The target was a four helix bundle protein from the Bacteroidota/Chlorobiota group, and the sequence used may represent just one domain of it.

Target sequence: MGNKVEKFEDLNVWQNAIDLCVTINISFKECKDFSFRDQIYRASVSVPSNIAEGFERQYNKEFIHFLFIAKGSIAEVRTQLIIASKLNYLKNDEYLDLLENSKKISAQLFQLIKTRKEKFN

Starting nanobody (VHH): EVQLVESGGGLVKPGGSLRLSCAASGFTFSDYEMAWFRQAPGKEREFVSAISSEGYTSYARSVKGRFTISRDNAKNSLYLQMNSLRAEDTAVYYCAAEENGYGTRSPSSYAYWGQGTLVTVSS

Modelled complex:
């Protein structure tokens, strides 16, 4: 039983995605553009949600599929962060931190997909 | 033979700093995800931090912002810079290696372990 991941909460990418959601919620708390705020928060929640859903599916190819959906959602978040920066919705240090974390999550998802394709086919 | 050897532990006052090192041998270090775990007396071994083969880091919530994990693949070495140390950071710190790069906090996923180095934070 060693070397087995038994729950999605043990995945570092899931943990980092959860932290991103919380940080986005806090960073946009004073934003008066409610439509934009709702939109980016929903996109950010979709990232850990799809990781978890794919993990709980029966087959490896389903997990890979949901990991690609999560990767799409993190790209949506990254796009919206850039828009938020250009609209001056974020302090520059908050923007840079959120942007860097979104890139890290995207890279972690890519690596996890690669591992699932190479070692579980 | 795979070996992971930790060093740099010791006694430090609260608010102080320590830097832990882990020297690795017997495997292709650059291919492995590396992590630090710790075990306080009477408690289970818990995740502290991990760094992927590509350099992406993850931290336990309790240490984020205070600890920094890094690796030097040329020297086959893993590091943990610990700042703003607190009494609850007192533990034996273990270096661990995981081949698949799965990105996990579960100790059971790590195939190789060091002997540990003791960190004591005491006033």
């Amino acid at each position: 039983m060693g070397n087995k991941v038994e729950k999605f909460e043990d995945l570092n990418v899931w943990q980092n995605a959860i932290d991103l959601c919380v940080t986005i919620n806090i960073s946009f708390k004073e934003c008066k553009d409610f439509s934009f705020r709702d939109q980016i928060y929903r996109a950010s929640v979709s990232v850990p949600s799809n990781i978890a859903e794919g993990f709980e599916r029966q087959y490896n190819k389903e997990f890979i599929h949901f990991l690609f959906i999560a990767k799409g959602s993190i790209a949506e978040v990254r796009t919206q962060l850039i828009i938020a920066s250009k609209l001056n919705y974020l302090k520059n240090d908050e923007y840079l931190d959120l942007l860097e974390n979104s890139k890290k999550i995207s890279a972690q998802l890519f690596q996890l997909i690669k591992t699932r394709k190479e070692k579980f086919n | 033979e795979v070996q992971l050897v930790e060093s740099g532990g010791g006694l430090v006052k609260p608010g102080g700093s320590l830097r832990l090192s882990c020297a690795a041998s017997g495997f292709t270090f650059s291919d492995y995800e590396m992590a630090w775990f710790r075990q306080a007396p009477g408690k289970e071994r818990e995740f502290v931090s991990a760094i992927s083969s590509e350099g992406y880091t993850s931290y336990a919530r309790s240490v984020k912002g205070r600890f920094t994990i890094s690796r030097d693949n040329a020297k086959n070495s893993l590091y943990l810079q610990m700042n703003s140390l607190r009494a609850e950071d007192t533990a034996v710190y273990y270096c661990a290696a995981e081949e698949n790069g799965y990105g996990t906090r579960s100790p059971s996923s790590y195939a190789y372990w060091g002997q540990g180095t003791l960190v004591t934070v005491s006033s």

The site brought together the two ends of the target chain: the N-terminal loop and helical residues from G2 to D19, and the C-terminal helix from K104 to K119, followed by F120. The starting nanobody met it mainly through CDR3, with help from CDR2. Numbering runs sequentially along each chain and follows no antibody scheme.

Every structure and binding outcome here was computed, with nothing measured experimentally. Each round made a substitution in the baseline, meaning the best design up to that point.

## Round 1: S109->A

S109->A in CDR3 was predicted to strengthen binding, and it became the baseline. Serine had rested against target N3, whereas alanine only grazed target G2 through V5. Nearby, binder S108 gained a hydrogen bond to the backbone of target K4, so the benefit may have come from the loop settling differently.

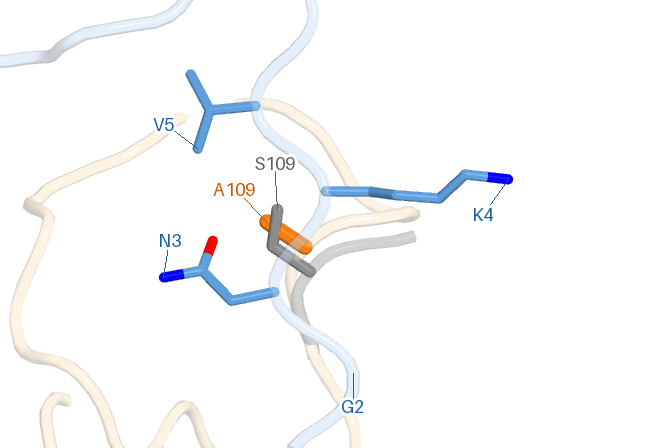
S109->A beside target G2, N3, K4 and V5, with the old side chain in gray, the new one in orange and target residues in blue. Throughout, dashed lines are the polar contacts of just the one model drawn; some don't hold up in repeat predictions, and the text doesn't count them.

## Round 2: G101->T

With G101->T in CDR3, predicted binding was weaker, so glycine stayed. Threonine hydrogen-bonded to target Q111 and T115, which glycine had hardly reached, but binder Y56 lost its packing against target K104. Fitting a branched side chain here may have shifted the binder at a cost the new bonds did not repay.

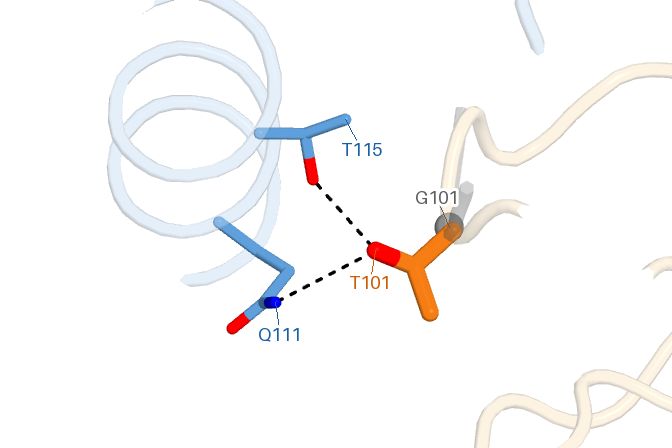
G101->T with target Q111 and T115.

## Round 3: S108->D

S108->D in CDR3 left predicted binding about the same and was not kept. The hydrogen bond to the target K4 backbone gave way to a backbone-to-backbone bond with target N3, and binder N100 picked up packing against target K119. It looked like an even trade.

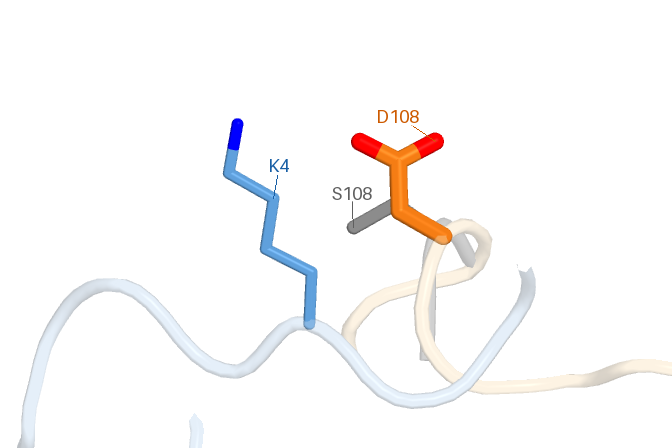
S108->D near target K4.

## Round 4: E33->T

The CDR1 variant E33->T was predicted to bind much more weakly and was dropped. Glutamate had only brushed target N12, yet with threonine the nanobody could not be placed reliably. So light a contact did not explain so large a loss.

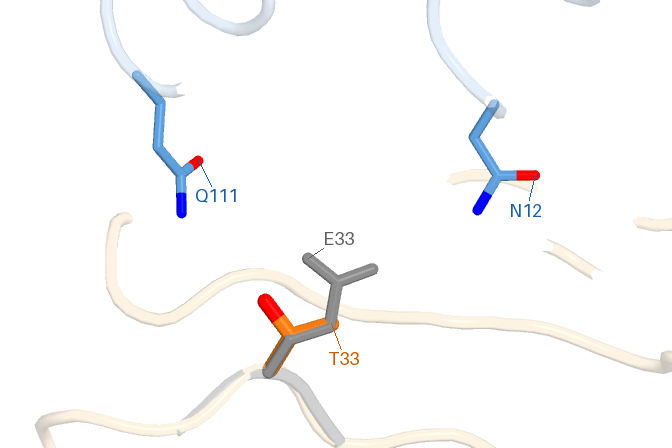
E33->T laid onto the earlier design's pose, with target N12 and Q111.

## Round 5: E99->W

E99->W in CDR3 was predicted to weaken binding greatly, and the baseline stood. Glutamate had made only glancing contact with target K119, and the variant had no dependable binding pose. Losing a negative charge near that lysine or crowding the loop with an indole could have contributed, but the contacts did not settle it.

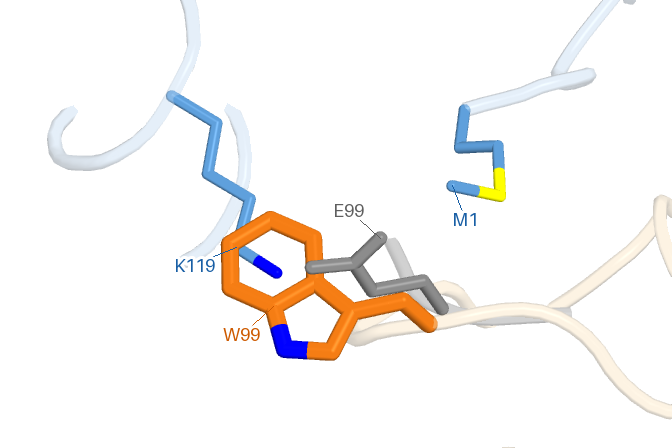
E99->W superimposed on the earlier design's pose, with target M1 and K119.

## Round 6: R105->Y

Predicted binding was far weaker after R105->Y in CDR3, which was discarded. Arginine had paired its backbone with that of target D10, hydrogen-bonded to target N12 and lain against target Q15. No convincing complex emerged with tyrosine, whose rigid, neutral ring was probably a poor substitute for a long, flexible cation on this polar patch.

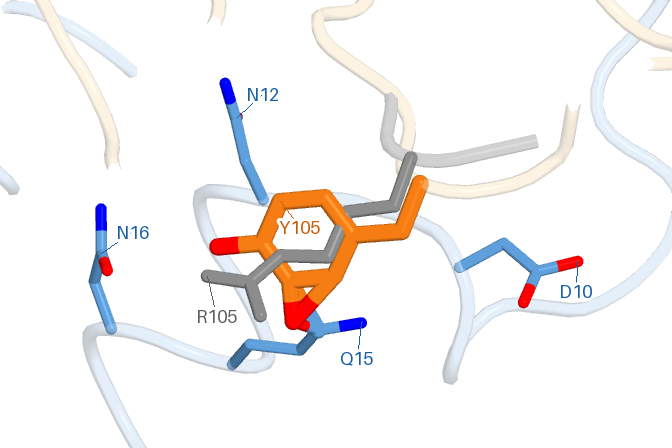
R105->Y with target D10, N12, Q15 and N16.

## Round 7: S106->T

S106->T in CDR3 was predicted to weaken binding sharply, so serine remained. It had sat against target D10, and with threonine the binding pose became uncertain. Since threonine keeps the hydroxyl and adds only a methyl group, the position may have had little room to spare.

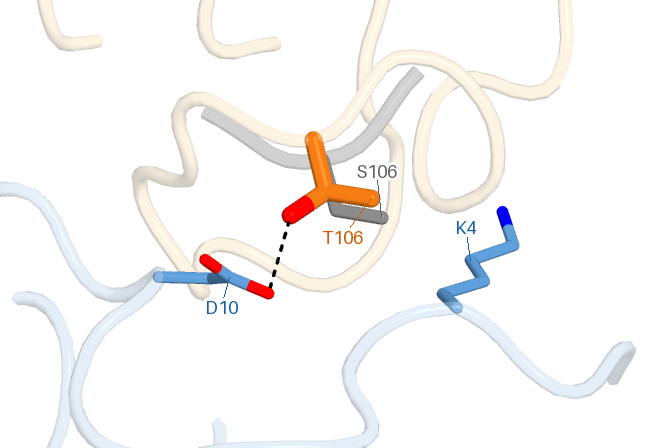
S106->T near target K4 and D10.

## Round 8: Y102->E

The CDR3 variant Y102->E was predicted to bind much more tightly and became the baseline, with A109 retained. Tyrosine had packed among target V5, L112, R116 and F120 and hydrogen-bonded to that arginine. Glutamate still touched the hydrophobic residues but formed a salt bridge with R116. Its methylenes apparently suited the nonpolar part of the pocket while delivering a charge to the arginine.

Other contacts shifted too and may have contributed. Binder E98 gained a salt bridge with target K119 and a hydrogen bond to the target G2 backbone, and binder R61 bonded to target Q15. Binder S108 let go of target K4.

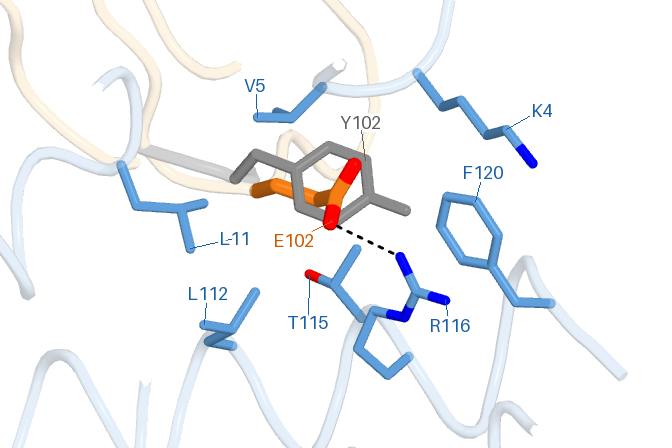
Y102->E among target V5, L11, L112, R116 and F120.

## Round 9: E98->V

After E98->V in CDR3, predicted binding was much weaker, and glutamate was kept. Valine made no lasting contact to replace the links to target G2 and K119. The backbone bonds from binder E99 and N100 to K119 also disappeared, as did the bond from binder R61 to target Q15. Binder E99 took over the salt bridge, and binder N100 and E102 gained packing on target Q111 and T115, respectively, but this apparently did not compensate.

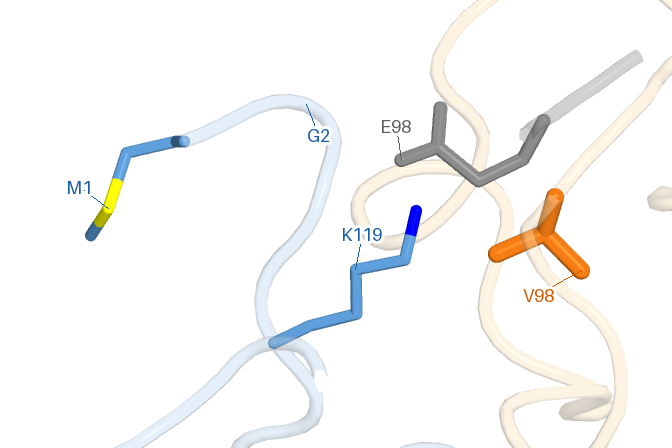
E98->V with target M1, G2 and K119.

## Round 10: R105->N

R105->N was predicted to weaken binding greatly and was set aside. Asparagine preserved the backbone bond and packing with target D10, but hydrogen-bonded to target Q15 instead of N12. Binder R61 lost its bond to Q15, and binder E98 and E99 lost their links to target K119, although binder E54 gained a salt bridge with target K114. Together with the tyrosine result, this suggested that arginine's side chain mattered beyond the backbone pairing.

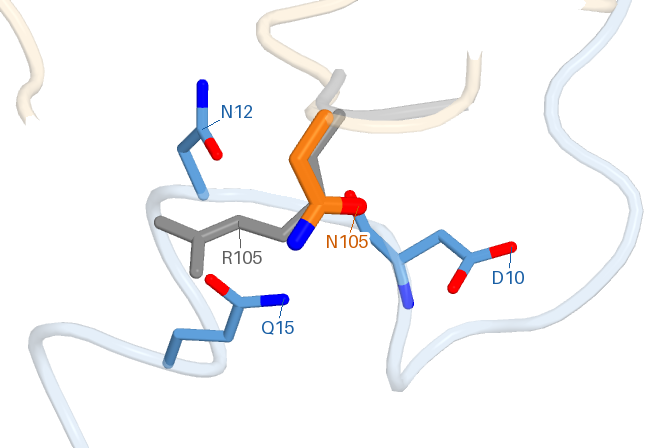
R105->N beside target D10, N12 and Q15.

## Round 11: E98->D

The E98->D variant was predicted to bind more weakly, leaving the baseline unchanged. Aspartate kept the charge but held neither the salt bridge with target K119 nor the bond to the target G2 backbone. Being a methylene shorter, it probably could not reach them, though it cost less than valine had.

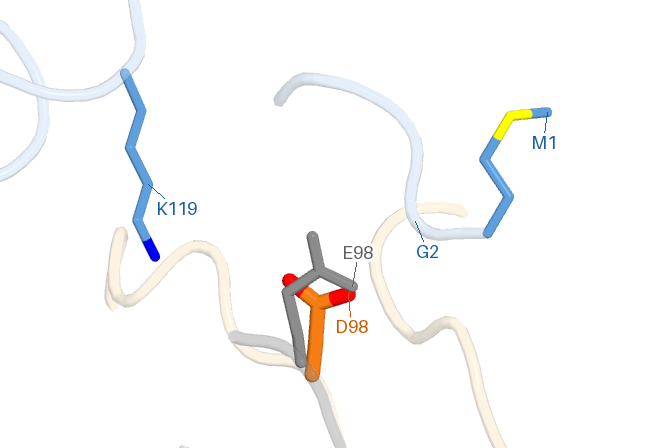
E98->D near target M1, G2 and K119.

## Round 12: G103->T

G103->T in CDR3 made predicted binding far weaker and was not carried forward. Glycine had formed a main-chain hydrogen bond with the backbone of target N12, while the threonine variant found no reliable placement. That close approach may have needed glycine's small size or its unusual backbone freedom.

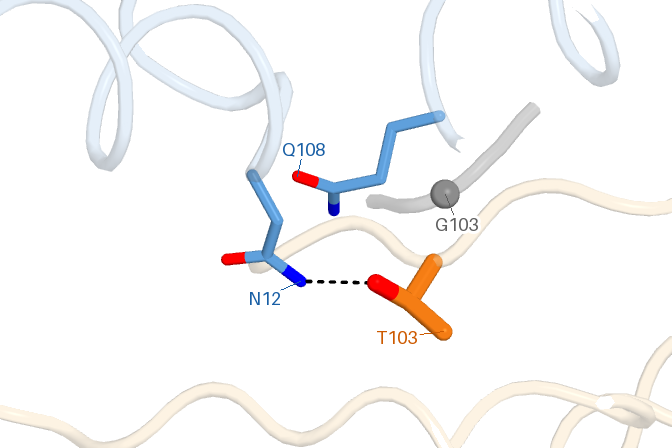
G103->T with target N12 and Q108.

## Round 13: E102->D

With E102->D, the nanobody was predicted to bind much more weakly, so glutamate stayed. It had lain against target V5, L112 and F120 while pairing with target R116. Aspartate gave no trustworthy pose, suggesting that the same charge on a shorter arm could not serve this pocket.

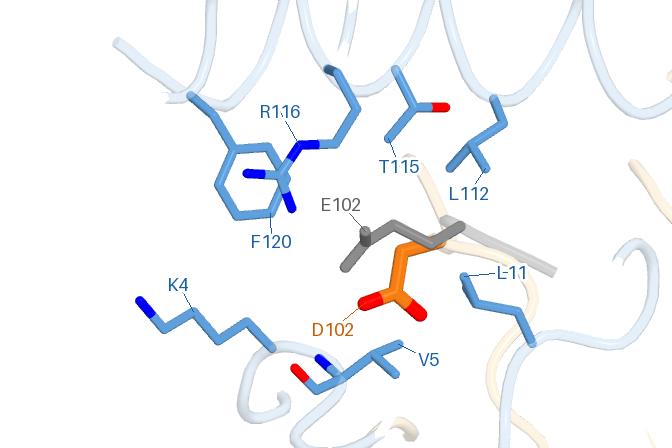
E102->D laid onto the earlier design's pose, among target V5, L112, R116 and F120.

## Round 14: N100->Y

Predicted binding was essentially unchanged by N100->Y in CDR3, and asparagine was retained. It had hydrogen-bonded to target T115 and E118, packed against target T115 and K119, and bonded to K119 through its backbone. Tyrosine showed only a backbone bond to T115, so asparagine's side-chain contacts seemed to be worth less than they looked.

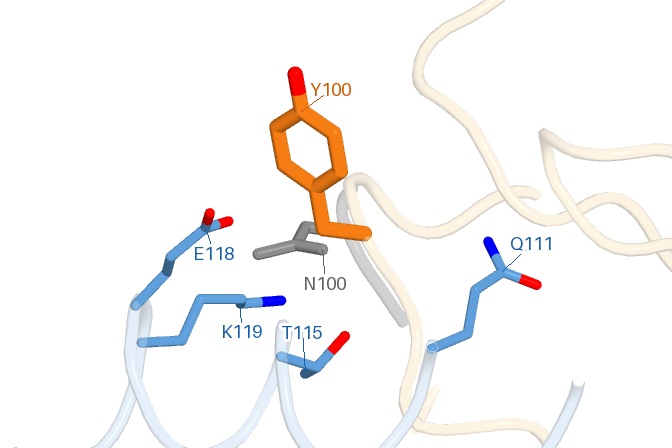
N100->Y alongside target Q111, T115, E118 and K119.

## Round 15: G103->A

G103->A was predicted to weaken binding severely and was rejected. Where glycine had bonded backbone to backbone with target N12, alanine left the complex without a well-defined arrangement. Even a methyl group appeared to be too much, consistent with the threonine result.

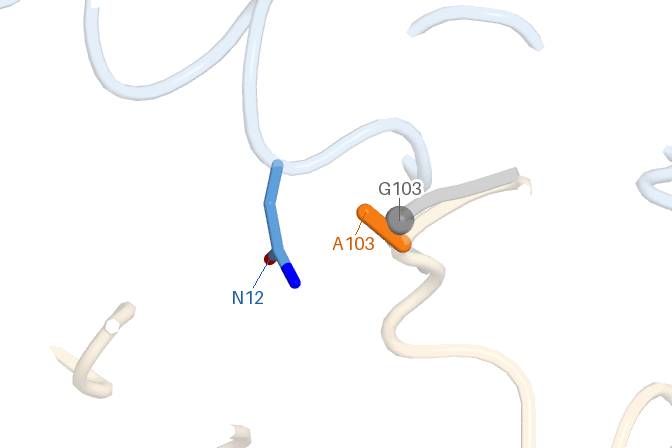
G103->A next to target N12.

## Round 16: S58->D

With S58->D in CDR2, predicted binding was stronger, and D58 joined A109 and E102 in the baseline. Aspartate kept serine's packing against target N12 and hydrogen bond to target Q108, while adding a hydrogen bond to target N16 and a salt bridge with target K104. The backbone of binder T57 also bonded to that lysine. A short carboxylate seemed well matched to this cluster of amides beside a positive charge.

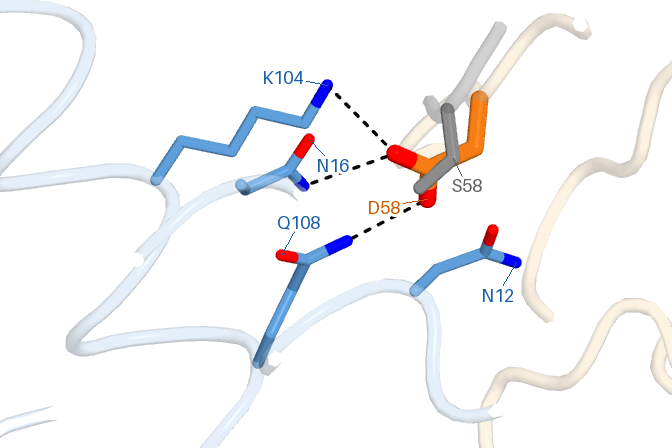
S58->D with target N12, N16, K104 and Q108.

## Round 17: S106->F

The S106->F variant was predicted to bind far more weakly and was dropped. Serine had nestled against target D10, but no credible pose was found with phenylalanine. As with threonine, crowding was a plausible cause, here from a large nonpolar ring beside an acid.

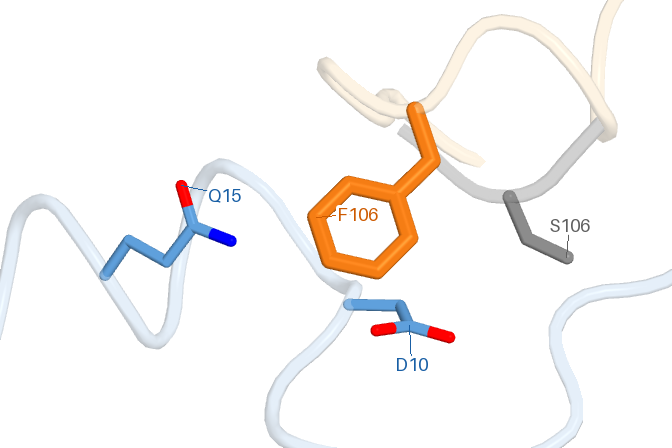
S106->F near target D10 and Q15.

## Round 18: E102->M

E102->M made predicted binding much weaker, and the baseline held. Methionine might in principle have replaced glutamate's packing against target V5, L112 and F120, but it could not form the salt bridge with target R116, and the variant's placement was uncertain. Across tyrosine, glutamate, aspartate and methionine, the position seemed to need both reach and a polar tip for the arginine.

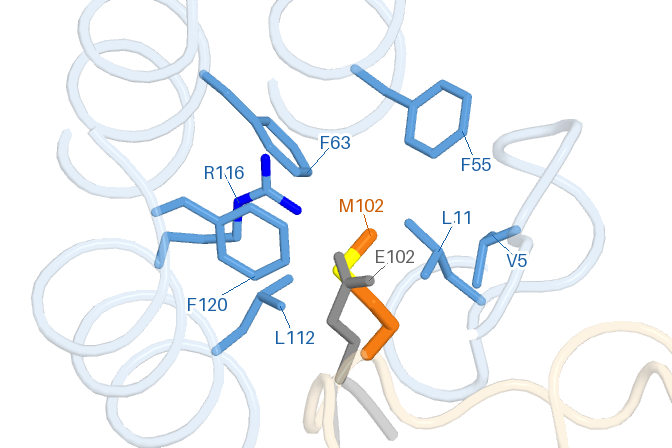
E102->M among target V5, L11, F55, F63, L112, R116 and F120.

## The resulting design and what the predictions favored

The best design carried S58->D, Y102->E and S109->A. It was predicted to bind much more tightly than the starting nanobody, with a confidently modelled interface.

Final sequence: EVQLVESGGGLVKPGGSLRLSCAASGFTFSDYEMAWFRQAPGKEREFVSAISSEGYTDYARSVKGRFTISRDNAKNSLYLQMNSLRAEDTAVYYCAAEENGEGTRSPSAYAYWGQGTLVTVSS

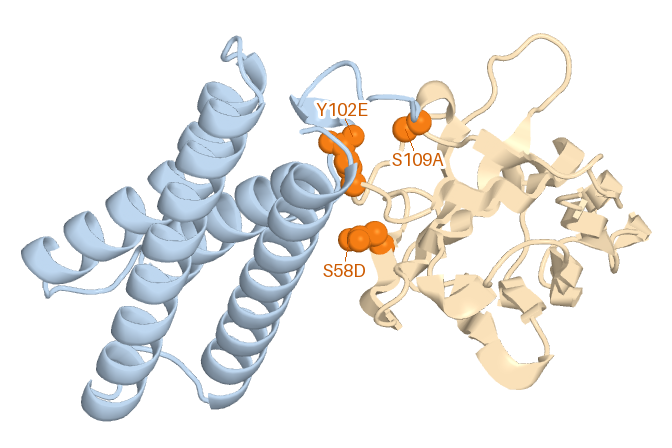
The whole final complex, with the target in pale blue, the binder in pale orange and the side chains changed from the start as orange spheres.

The predictions favored acidic binder residues placed to meet the target's basic ones: D58 with target K104, E98 with target K119 and E102 with target R116. Length mattered along with charge. Aspartate served at binder position 58, but positions 98 and 102 preferred glutamate, which at 102 also packed against target V5, L112 and F120.

They also favored a close fit of CDR3 along target D10 and N12, with glycine at binder position 103, arginine at 105 and a small serine at 106. Alanine was preferred to serine at binder position 109, while positions 100 and 108 each tolerated the substitution tried.

The changes to avoid in the binder, by these predictions, were adding bulk at 101, 103 or 106, replacing R105, and shortening or neutralizing E98 or E102. Lightly touching residues were not automatically safe to change either: binder E33 and E99 hardly met the target when they were replaced, yet both substitutions were predicted to weaken binding greatly.